Designing a minibinder for an SCP domain-containing protein

Our target is an SCP domain-containing protein from the asterids, a group of flowering plants. The site we are looking at is assembled from helices, strands and loops, and mixes hydrophobic side chains with polar and charged ones.

Here is the target: MELPLTWDSNLENYAKWWASQRREDCRLRHSFPEGDFKLGENIYWGSGNTWTPTEAVNAWADEQKYYDYASNSCVEGQLCGHYTQIVWKSTRRVGCARVICDSGDVFMTCNYDPPGNYIGEKPY

And here is our starting binder, 64 residues long: VKETEEERRKRKKEAFKKLFSLFMLILKKFGSKKEIKEFLKEQLKISKGDPEKYEVVLEFYKEQ

Co-folded model of the target and the binder:
Amino acid sequence: MELPLTWDSNLENYAKWWASQRREDCRLRHSFPEGDFKLGENIYWGSGNTWTPTEAVNAWADEQKYYDYASNSCVEGQLCGHYTQIVWKSTRRVGCARVICDSGDVFMTCNYDPPGNYIGEKPY
Amino acid sequence: VKETEEERRKRKKEAFKKLFSLFMLILKKFGSKKEIKEFLKEQLKISKGDPEKYEVVLEFYKEQ
């Protein structure tokens, strides 16, 4: 069976750099300047160090319950962009990293290429 | 333009494969072989009512 996503070491290295930048403050911030991005990016923050490998992916995937494909919209007040990036039709590569912050919390980030979530496009 | 039922099924299957792909990649990178096996067992259980999802999960489970 052919899987649609493959791990990319360049994306992983980018993710490692960004995760390392968050070690001290652990804030949920994207790595790119406002309004312009060249990679897809999902970020996650979890309290404590009881993190499991799938916790972030579960949180991102659970957004699908708020996503309406017919209208290409998200329930008001909710987020859907983490889910839609994961399943984005043209995205082929992913790389992720995590860090245990100074606080003991976990910051995790995944980068995607080609990026998804273009305004006005459906993910699939 | 209206999507056909076959196109709908195909796009839903591909979306699931991408999501499942990410879970597997994350578990391979950060998890253990035991965690992978446990994840696949749970996914088989959850997907019993959806043959297309079940097929995808079963193929990975057999590889473990």
């Amino acid at each position: 069976m052919e899987l649609p996503l493959t791990w990319d070491s360049n994306l992983e290295n980018y993710a490692k750099w960004w995760a390392s930048q968050r070690r001290e403050d652990c804030r949920l911030r994207h790595s790119f300047p406002e309004g312009d991005f060249k990679l897809g990016e999902n970020i996650y923050w979890g309290s404590g160090n009881t993190w499991t490998p799938t916790e972030a992916v579960n949180a991102w995937a659970d957004e699908q319950k708020y996503y309406d494909y017919a209208s290409n919209s998200c329930v008001e007040g909710q987020l859907c962009g983490h889910y839609t990036q994961i399943v984005w039709k043209s995205t082929r590569r992913v790389g992720c990293a995590r860090v245990i912050c100074d606080s003991g919390d976990v910051f995790m980030t995944c980068n995607y290429d080609p990026p998804g979530n273009y305004i006005g496009e459906k993910p699939y | 333009v209206k999507e056909t039922e076959e196109e709908r099924r195909k796009r839903k299957k591909e979306a699931f494969k991408k999501l499942f792909s990410l879970f597997m990649l994350i578990l391979k990178k950060f998890g253990s072989k035991k965690e992978i096996k446990e994840f696949l067992k749970e996914q088989l259980k959850i997907s019993k009512g959806d043959p297309e999802k079940y097929e995808v999960v079963l193929e990975f489970y057999k590889e473990q």

The binder meets the target mainly through its first helix. All mutations are in the binder, and each variant is compared with the best design so far, which I call the reference. Every structure and binding effect here comes from computation, not measurement.

We begin with Ser21Phe, Lys29Tyr and Gly31Val. Ser21 hydrogen-bonds to the backbone of target Leu5, Lys29 rests on target Trp7 and forms a salt bridge with Glu12, and Gly31, in a loop, grazes target Pro53. This variant is predicted to bind far more weakly than the reference. No reliable bound arrangement emerges, so we cannot trace the damage to any one mutation.

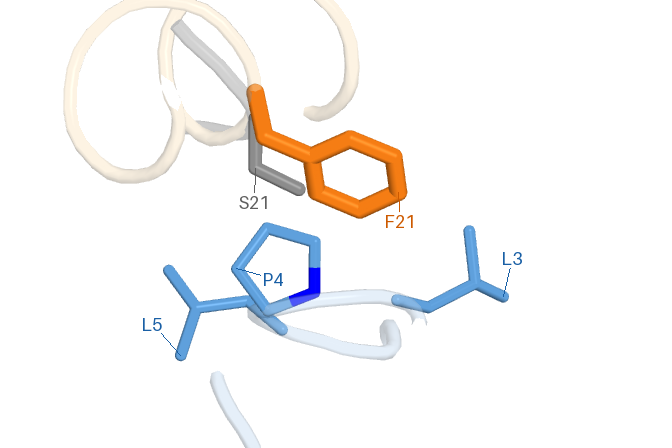
Ser21Phe is shown with the old side chain in gray, the new one in orange, and target Leu3, Pro4 and Leu5 in blue. Dashes in these pictures mark polar contacts in a single prediction; some don't hold up in repeat predictions, and the text doesn't count them.

Next come Glu3Asp, Lys17Asn and Leu22Ala. Glu3 brushes target Tyr69, Lys17 lies on target Pro4, and Leu22 sits against target Val57, Ile86 and Val94. When these are introduced, predicted binding is essentially unchanged. Alanine keeps little contact, but binder Leu19 picks up target Tyr83 and Val87, which may compensate.

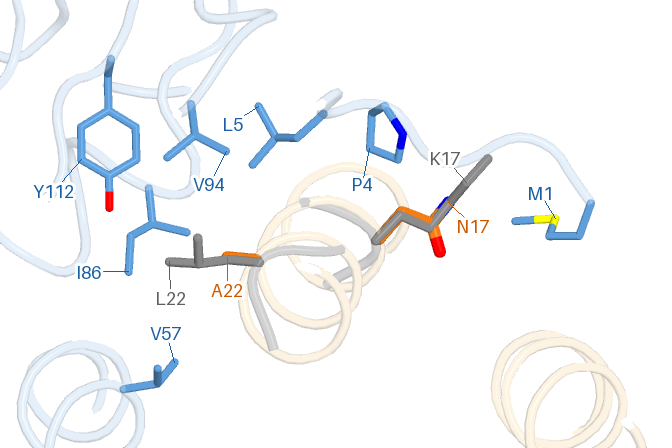
Leu22Ala and Lys17Asn appear with target Pro4, Val57, Ile86 and Val94.

Phe23Met replaces a ring that spans Thr54, Val57, Asn58 and Ala61 on a target helix. The prediction suggests about the same binding. Methionine keeps only Thr54 and Val57, so the ring itself seems dispensable.

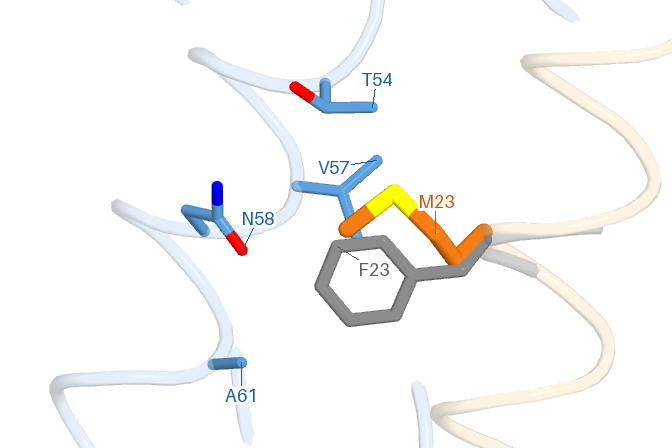
Phe23Met faces target Thr54, Val57, Asn58 and Ala61.

Now take Lys17Trp with Gly31Leu, changing the lysine on target Pro4 and the glycine near target Pro53. This variant is expected to show weaker binding than the reference. Tryptophan covers target Glu2, Leu3 and Pro4, leucine finds no lasting partner, and binder Lys18 loses its hydrogen bond to the backbone of target Lys89. The bulky ring may disturb its neighbor, or the loop may need glycine's flexibility.

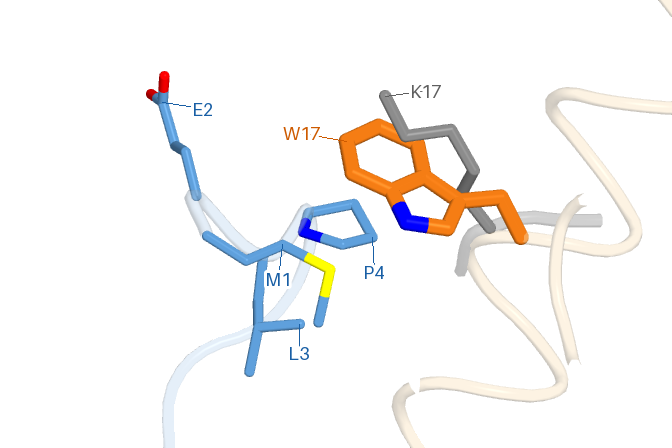
Lys17Trp lies beside target Met1, Glu2, Leu3 and Pro4.

Leu19Arg, Lys28Arg and Lys53Arg arrive together. Leu19 contacts target Ala61 and Ile86, while neither lysine has a steady partner. With these in place, modelled binding stays about level. Arg19 gives up Ile86 but hydrogen-bonds to target Gln64, perhaps an even trade.

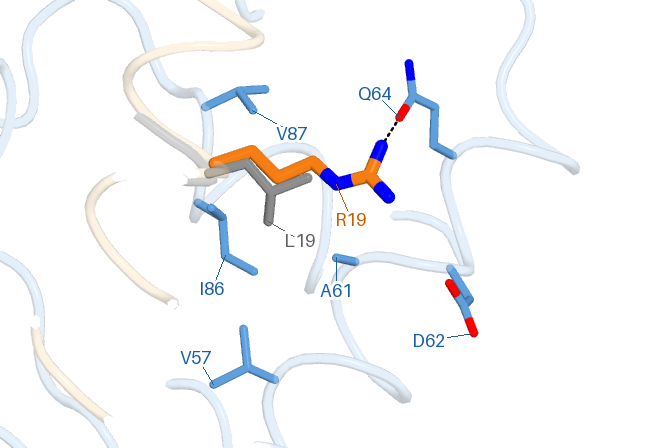
Leu19Arg is drawn with target Ala61, Gln64 and Ile86.

Lys17Arg, on its own, changes the side chain lying on target Pro4. The prediction suggests better binding, and this becomes the reference. Arginine keeps Pro4 and adds target Met1, while binder Lys18 gains target Ile86. Its longer reach and flat, charged tip probably suit this end of the target chain.

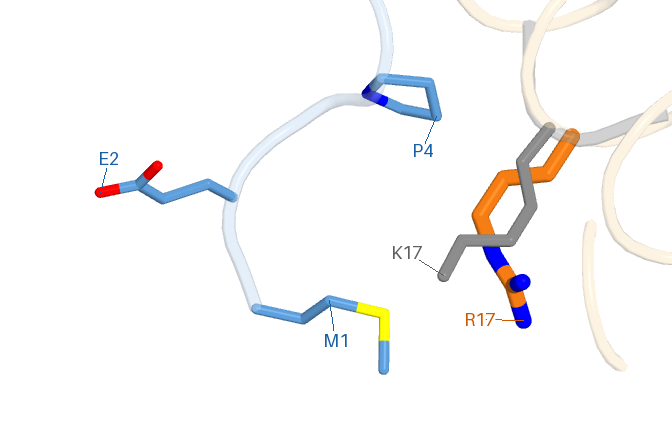
Lys17Arg sits by target Met1, Glu2 and Pro4.

To that we add Thr4Ser, Ser21Glu and Phe23Tyr. Thr4 has no stable contact, Ser21 now only skims target Leu3, Pro4 and Leu5, and Phe23 lies along the target helix. This variant is expected to bind on par with the reference. Glu21 hydrogen-bonds to the backbone of target Leu5, and Tyr23 to target Asn58. However, binder Arg17 and Lys18 both leave target Pro4, which may cancel the gain.

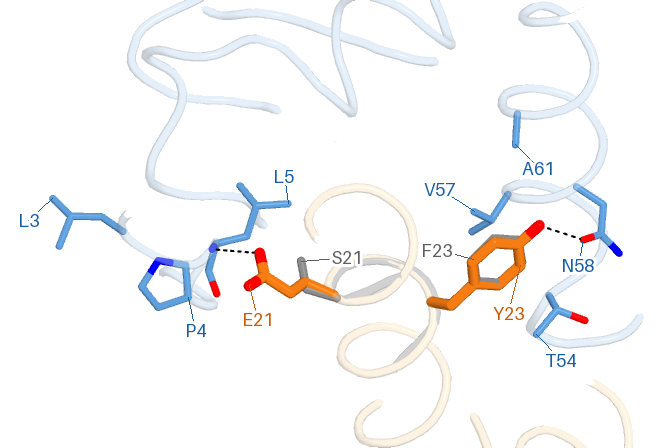
Phe23Tyr and Ser21Glu are shown with target Pro4, Leu5, Thr54, Val57 and Asn58.

Consider Leu19Ile, Phe23Val and Ile26Gln. Leu19 and Phe23 share target Ala61, and Ile26 nestles among target Pro53, Val57, Cys96 and Met108. When these enter the reference, predicted binding is greatly weakened. Ile19 gains neighbors, but Val23 loses target Asn58 and Ala61, and Gln26 makes only glancing contact. A polar amide in a hydrophobic hollow is a likely cost, though the other mutations may contribute, since beta-branched residues are less comfortable in helices.

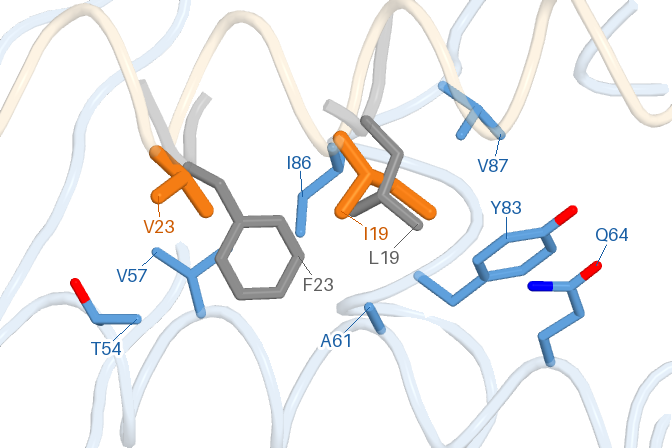
Leu19Ile and Phe23Val appear with target Thr54, Val57, Ala61, Tyr83, Ile86 and Val87.

Now we pair Glu3Asp with Leu25Asp. Glu3 just reaches target Tyr69, and Leu25 lies across target Leu5, Thr6 and Trp7. The prediction points to better binding, so both join Arg17 in the reference. Asp3 has no steady contact and Asp25 keeps only Trp7, which hardly explains a gain. The benefit may be indirect, as binder Arg11 now hydrogen-bonds to target Tyr69 and binder Lys12 meets target Tyr124.

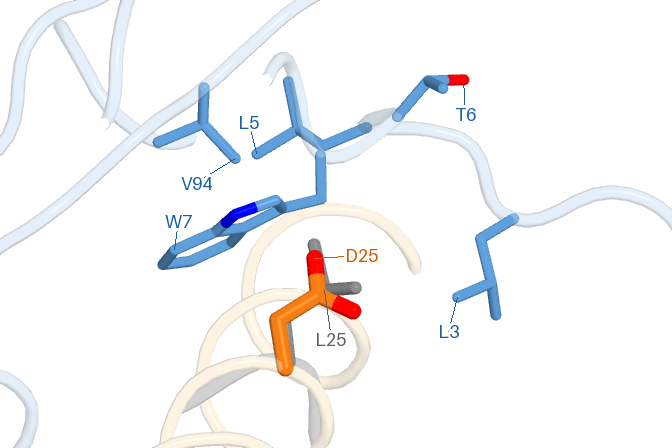
Leu25Asp lies alongside target Leu5, Thr6 and Trp7.

Phe30Thr replaces a ring resting on Ala97, Arg98 and Met108 in the target's strands. This variant is expected to bind far more weakly. Threonine leaves all of them and touches target Pro53 instead, apparently too small to cover that surface.

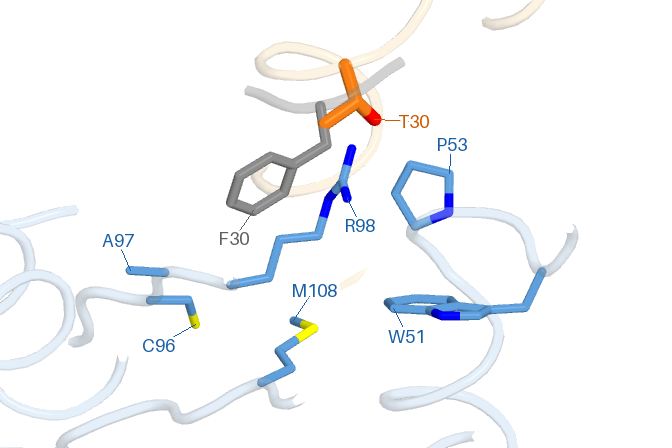
Phe30Thr is drawn with target Pro53, Ala97, Arg98 and Met108.

Leu27Ala shortens a side chain that leans on target Thr54. Once it is introduced, computed binding weakens. Alanine scarcely reaches Thr54, and binder Phe23 and Phe30 also shed contacts, so leucine may help seat this stretch of helix.

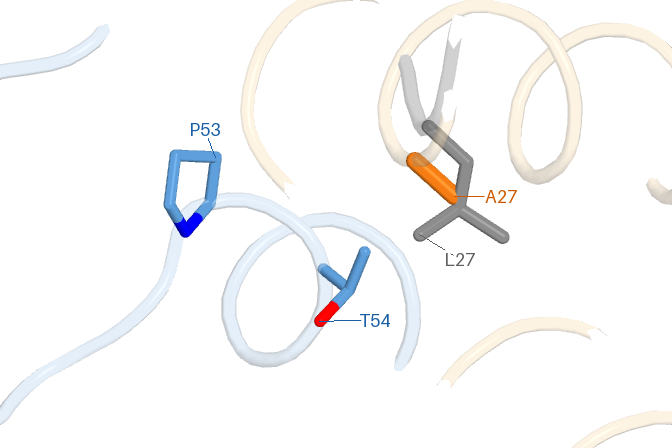
Leu27Ala sits next to target Pro53 and Thr54.

Then we have Ser21Asp and Ile26Val. Ser21 lightly touches target Pro4 and Leu5, and Ile26 contacts target Pro53, Val57, Cys96 and Met108. The model suggests roughly unchanged binding. Asp21 hydrogen-bonds to the Leu5 backbone, and Val26 keeps Val57 and Met108. Binder Leu27 and Phe30 take over Pro53 and Cys96, plausibly making up for the smaller side chain.

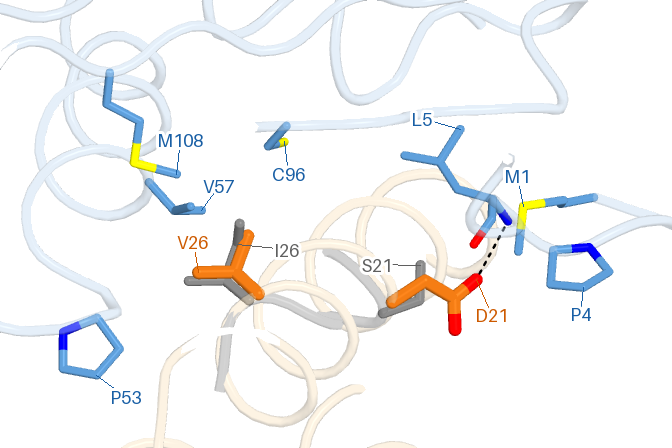
Ile26Val and Ser21Asp appear with target Pro4, Leu5, Val57 and Met108.

Another combination is Asp25Leu, Ile26Val and Lys41Glu. Asp25 touches target Trp7, Ile26 occupies its hydrophobic hollow, and Lys41, on the second helix, has no steady contact. This variant is predicted to show stronger binding, and all three mutations are carried forward. Leu25 regains target Leu5, Val26 again shares the hollow with its neighbors, and Glu41 stays off the interface. Restored hydrophobic packing may help, but the opposite mutation at position 25 was also part of a gain, so we cannot credit leucine alone.

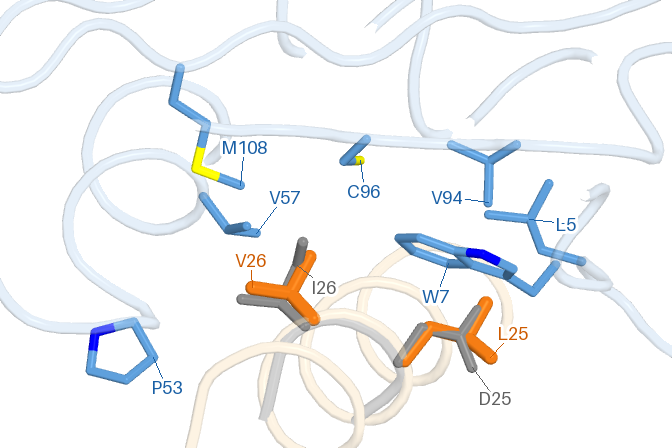
Ile26Val and Asp25Leu are shown with target Leu5, Trp7, Val57 and Met108.

Lys12Arg alters a residue lying against target Tyr124. When it is introduced, predicted binding hardly moves. Arginine only brushes the tyrosine, suggesting that this contact matters little.

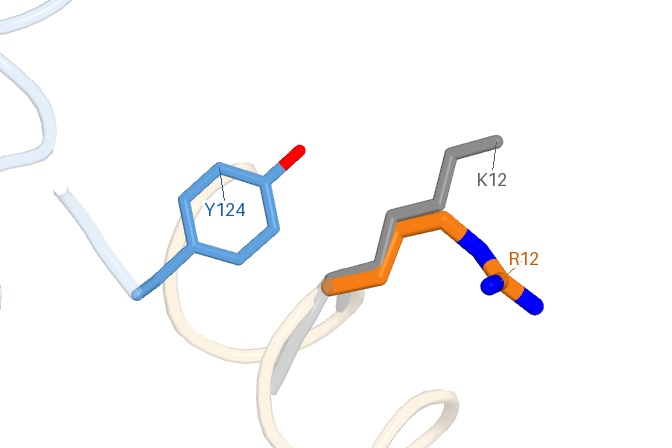
Lys12Arg is drawn beside target Tyr124.

Glu35Phe changes a second-helix residue that rests on target Pro53. The prediction suggests poorer binding. Phenylalanine touches the same proline, and although binder Lys18 loses target Pro4, the contacts offer no clear explanation.

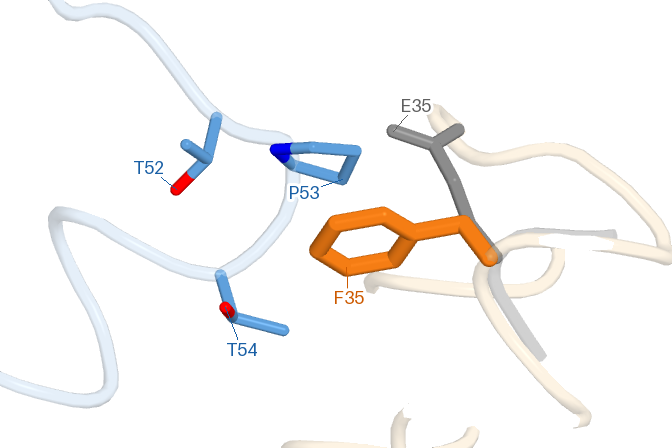
Glu35Phe faces target Thr52, Pro53 and Thr54.

With Phe23Leu we return to the ring on target Thr54, Val57, Asn58 and Ala61. This variant is expected to show weaker binding than the reference. Leucine keeps only Thr54 and Val57. Methionine kept the same pair without penalty in an earlier reference, so lost coverage cannot be the whole story; flexibility or the changed surroundings may matter.

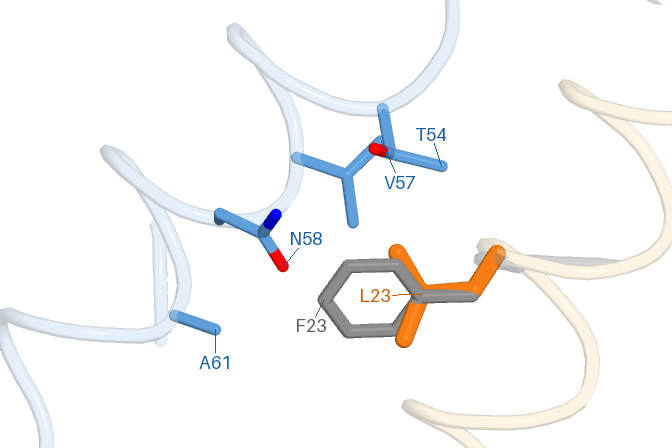
Phe23Leu appears with target Thr54, Val57, Asn58 and Ala61.

Phe30Leu exchanges the ring that now covers target Cys96, Ala97, Arg98 and Met108. With this mutation, modelled binding is weakened. Leucine holds only Met108, and binder Lys29 loses its salt bridge to target Glu12. Hydrophobicity alone seems insufficient without the ring's breadth.

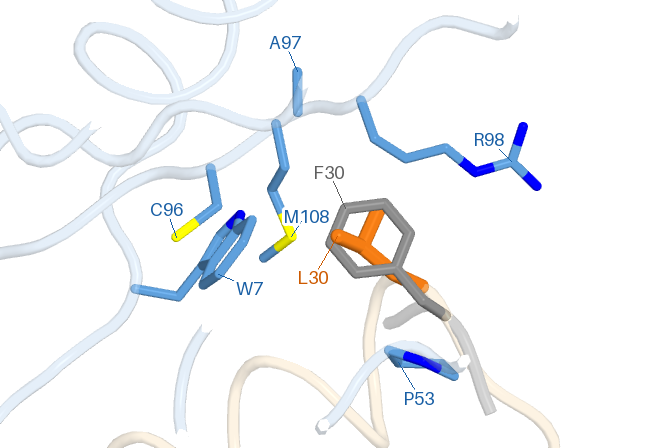
Phe30Leu is shown with target Cys96, Ala97, Arg98 and Met108.

Now take Arg11Leu, Arg17Gly and Leu22Met. Arg11 hydrogen-bonds to target Tyr69 and lies on Tyr124, Arg17 rests on target Pro4, and Leu22 meets target Val57, Ile86 and Val94. The prediction suggests much poorer binding. Met22 reaches additional residues, including target Trp60 and Tyr112, but Leu11 cannot make the hydrogen bond and Gly17 nearly loses Pro4. Those losses, and glycine's tendency to loosen a helix, may outweigh the extra packing.

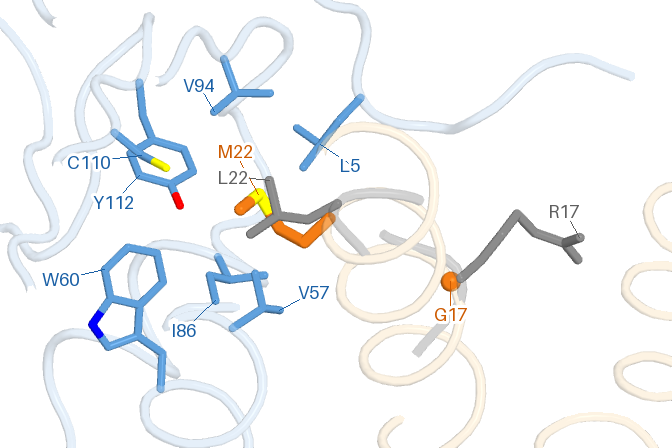
Leu22Met and Arg17Gly are drawn with target Val57, Trp60, Ile86, Val94 and Tyr112.

Phe30Lys and Phe39His change the ring on the target's strands and a second-helix ring with no steady contact. This variant is predicted to show weaker binding than the reference. His39 stays off the interface, while Lys30 loses the packing and brings a positive charge near target Arg98. That is the likelier cause, given the other mutations at position 30.

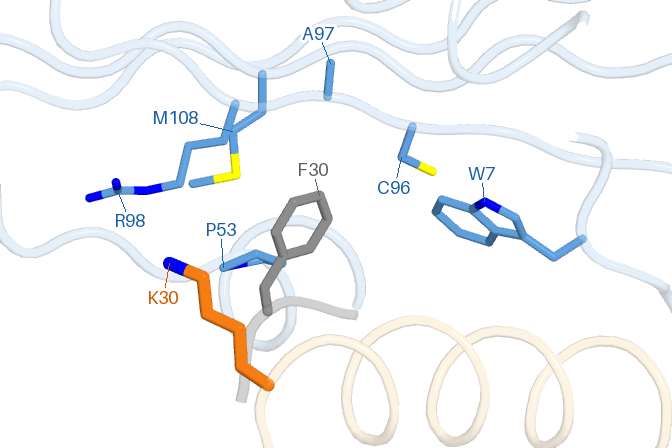
Phe30Lys appears with target Cys96, Ala97, Arg98 and Met108.

The best design, then, carries Glu3Asp, Lys17Arg, Ile26Val and Lys41Glu, with position 25 back at leucine. It is predicted to bind far better than the start, with a confidently modelled interface.

Its sequence is: VKDTEEERRKRKKEAFRKLFSLFMLVLKKFGSKKEIKEFLEEQLKISKGDPEKYEVVLEFYKEQ

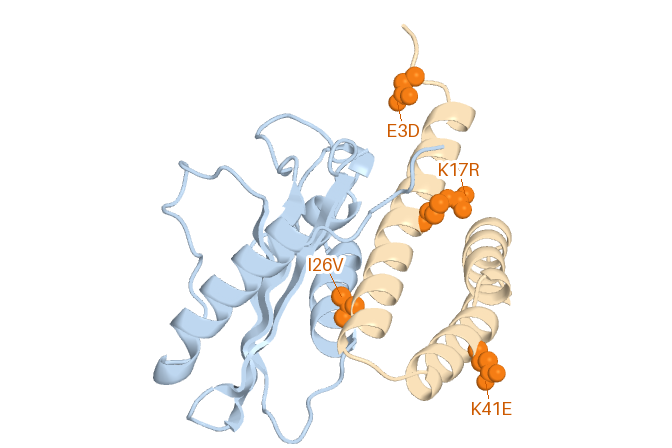
The whole final complex shows the target in pale blue, the binder in pale orange, and side chains that differ from the start as orange spheres.

So what does this target want? The predictions favor a helix with a hydrophobic face built from binder positions 19, 22, 23, 25, 26, 27 and 30. The clearest preferences are phenylalanine at 30, covering the target's strands, and leucine over alanine at 27. Position 26 suits valine or isoleucine, and 23 accepts phenylalanine, methionine or probably tyrosine. Positions 19, 22 and 25 look more forgiving, though they were changed only in combinations.

Around that face, the predictions favor arginine at 17. The best design also keeps Arg11 bonded to target Tyr69, Lys18 bonded to the backbone of target Trp88, Lys89 and Thr91, and Lys29 paired with target Glu12. The predictions argue against smaller or positively charged residues at 30, leucine at 23 and phenylalanine at 35. More tentatively, because these came with other mutations, they discourage glutamine at 26, glycine or tryptophan at 17, and bulky replacements for Gly31.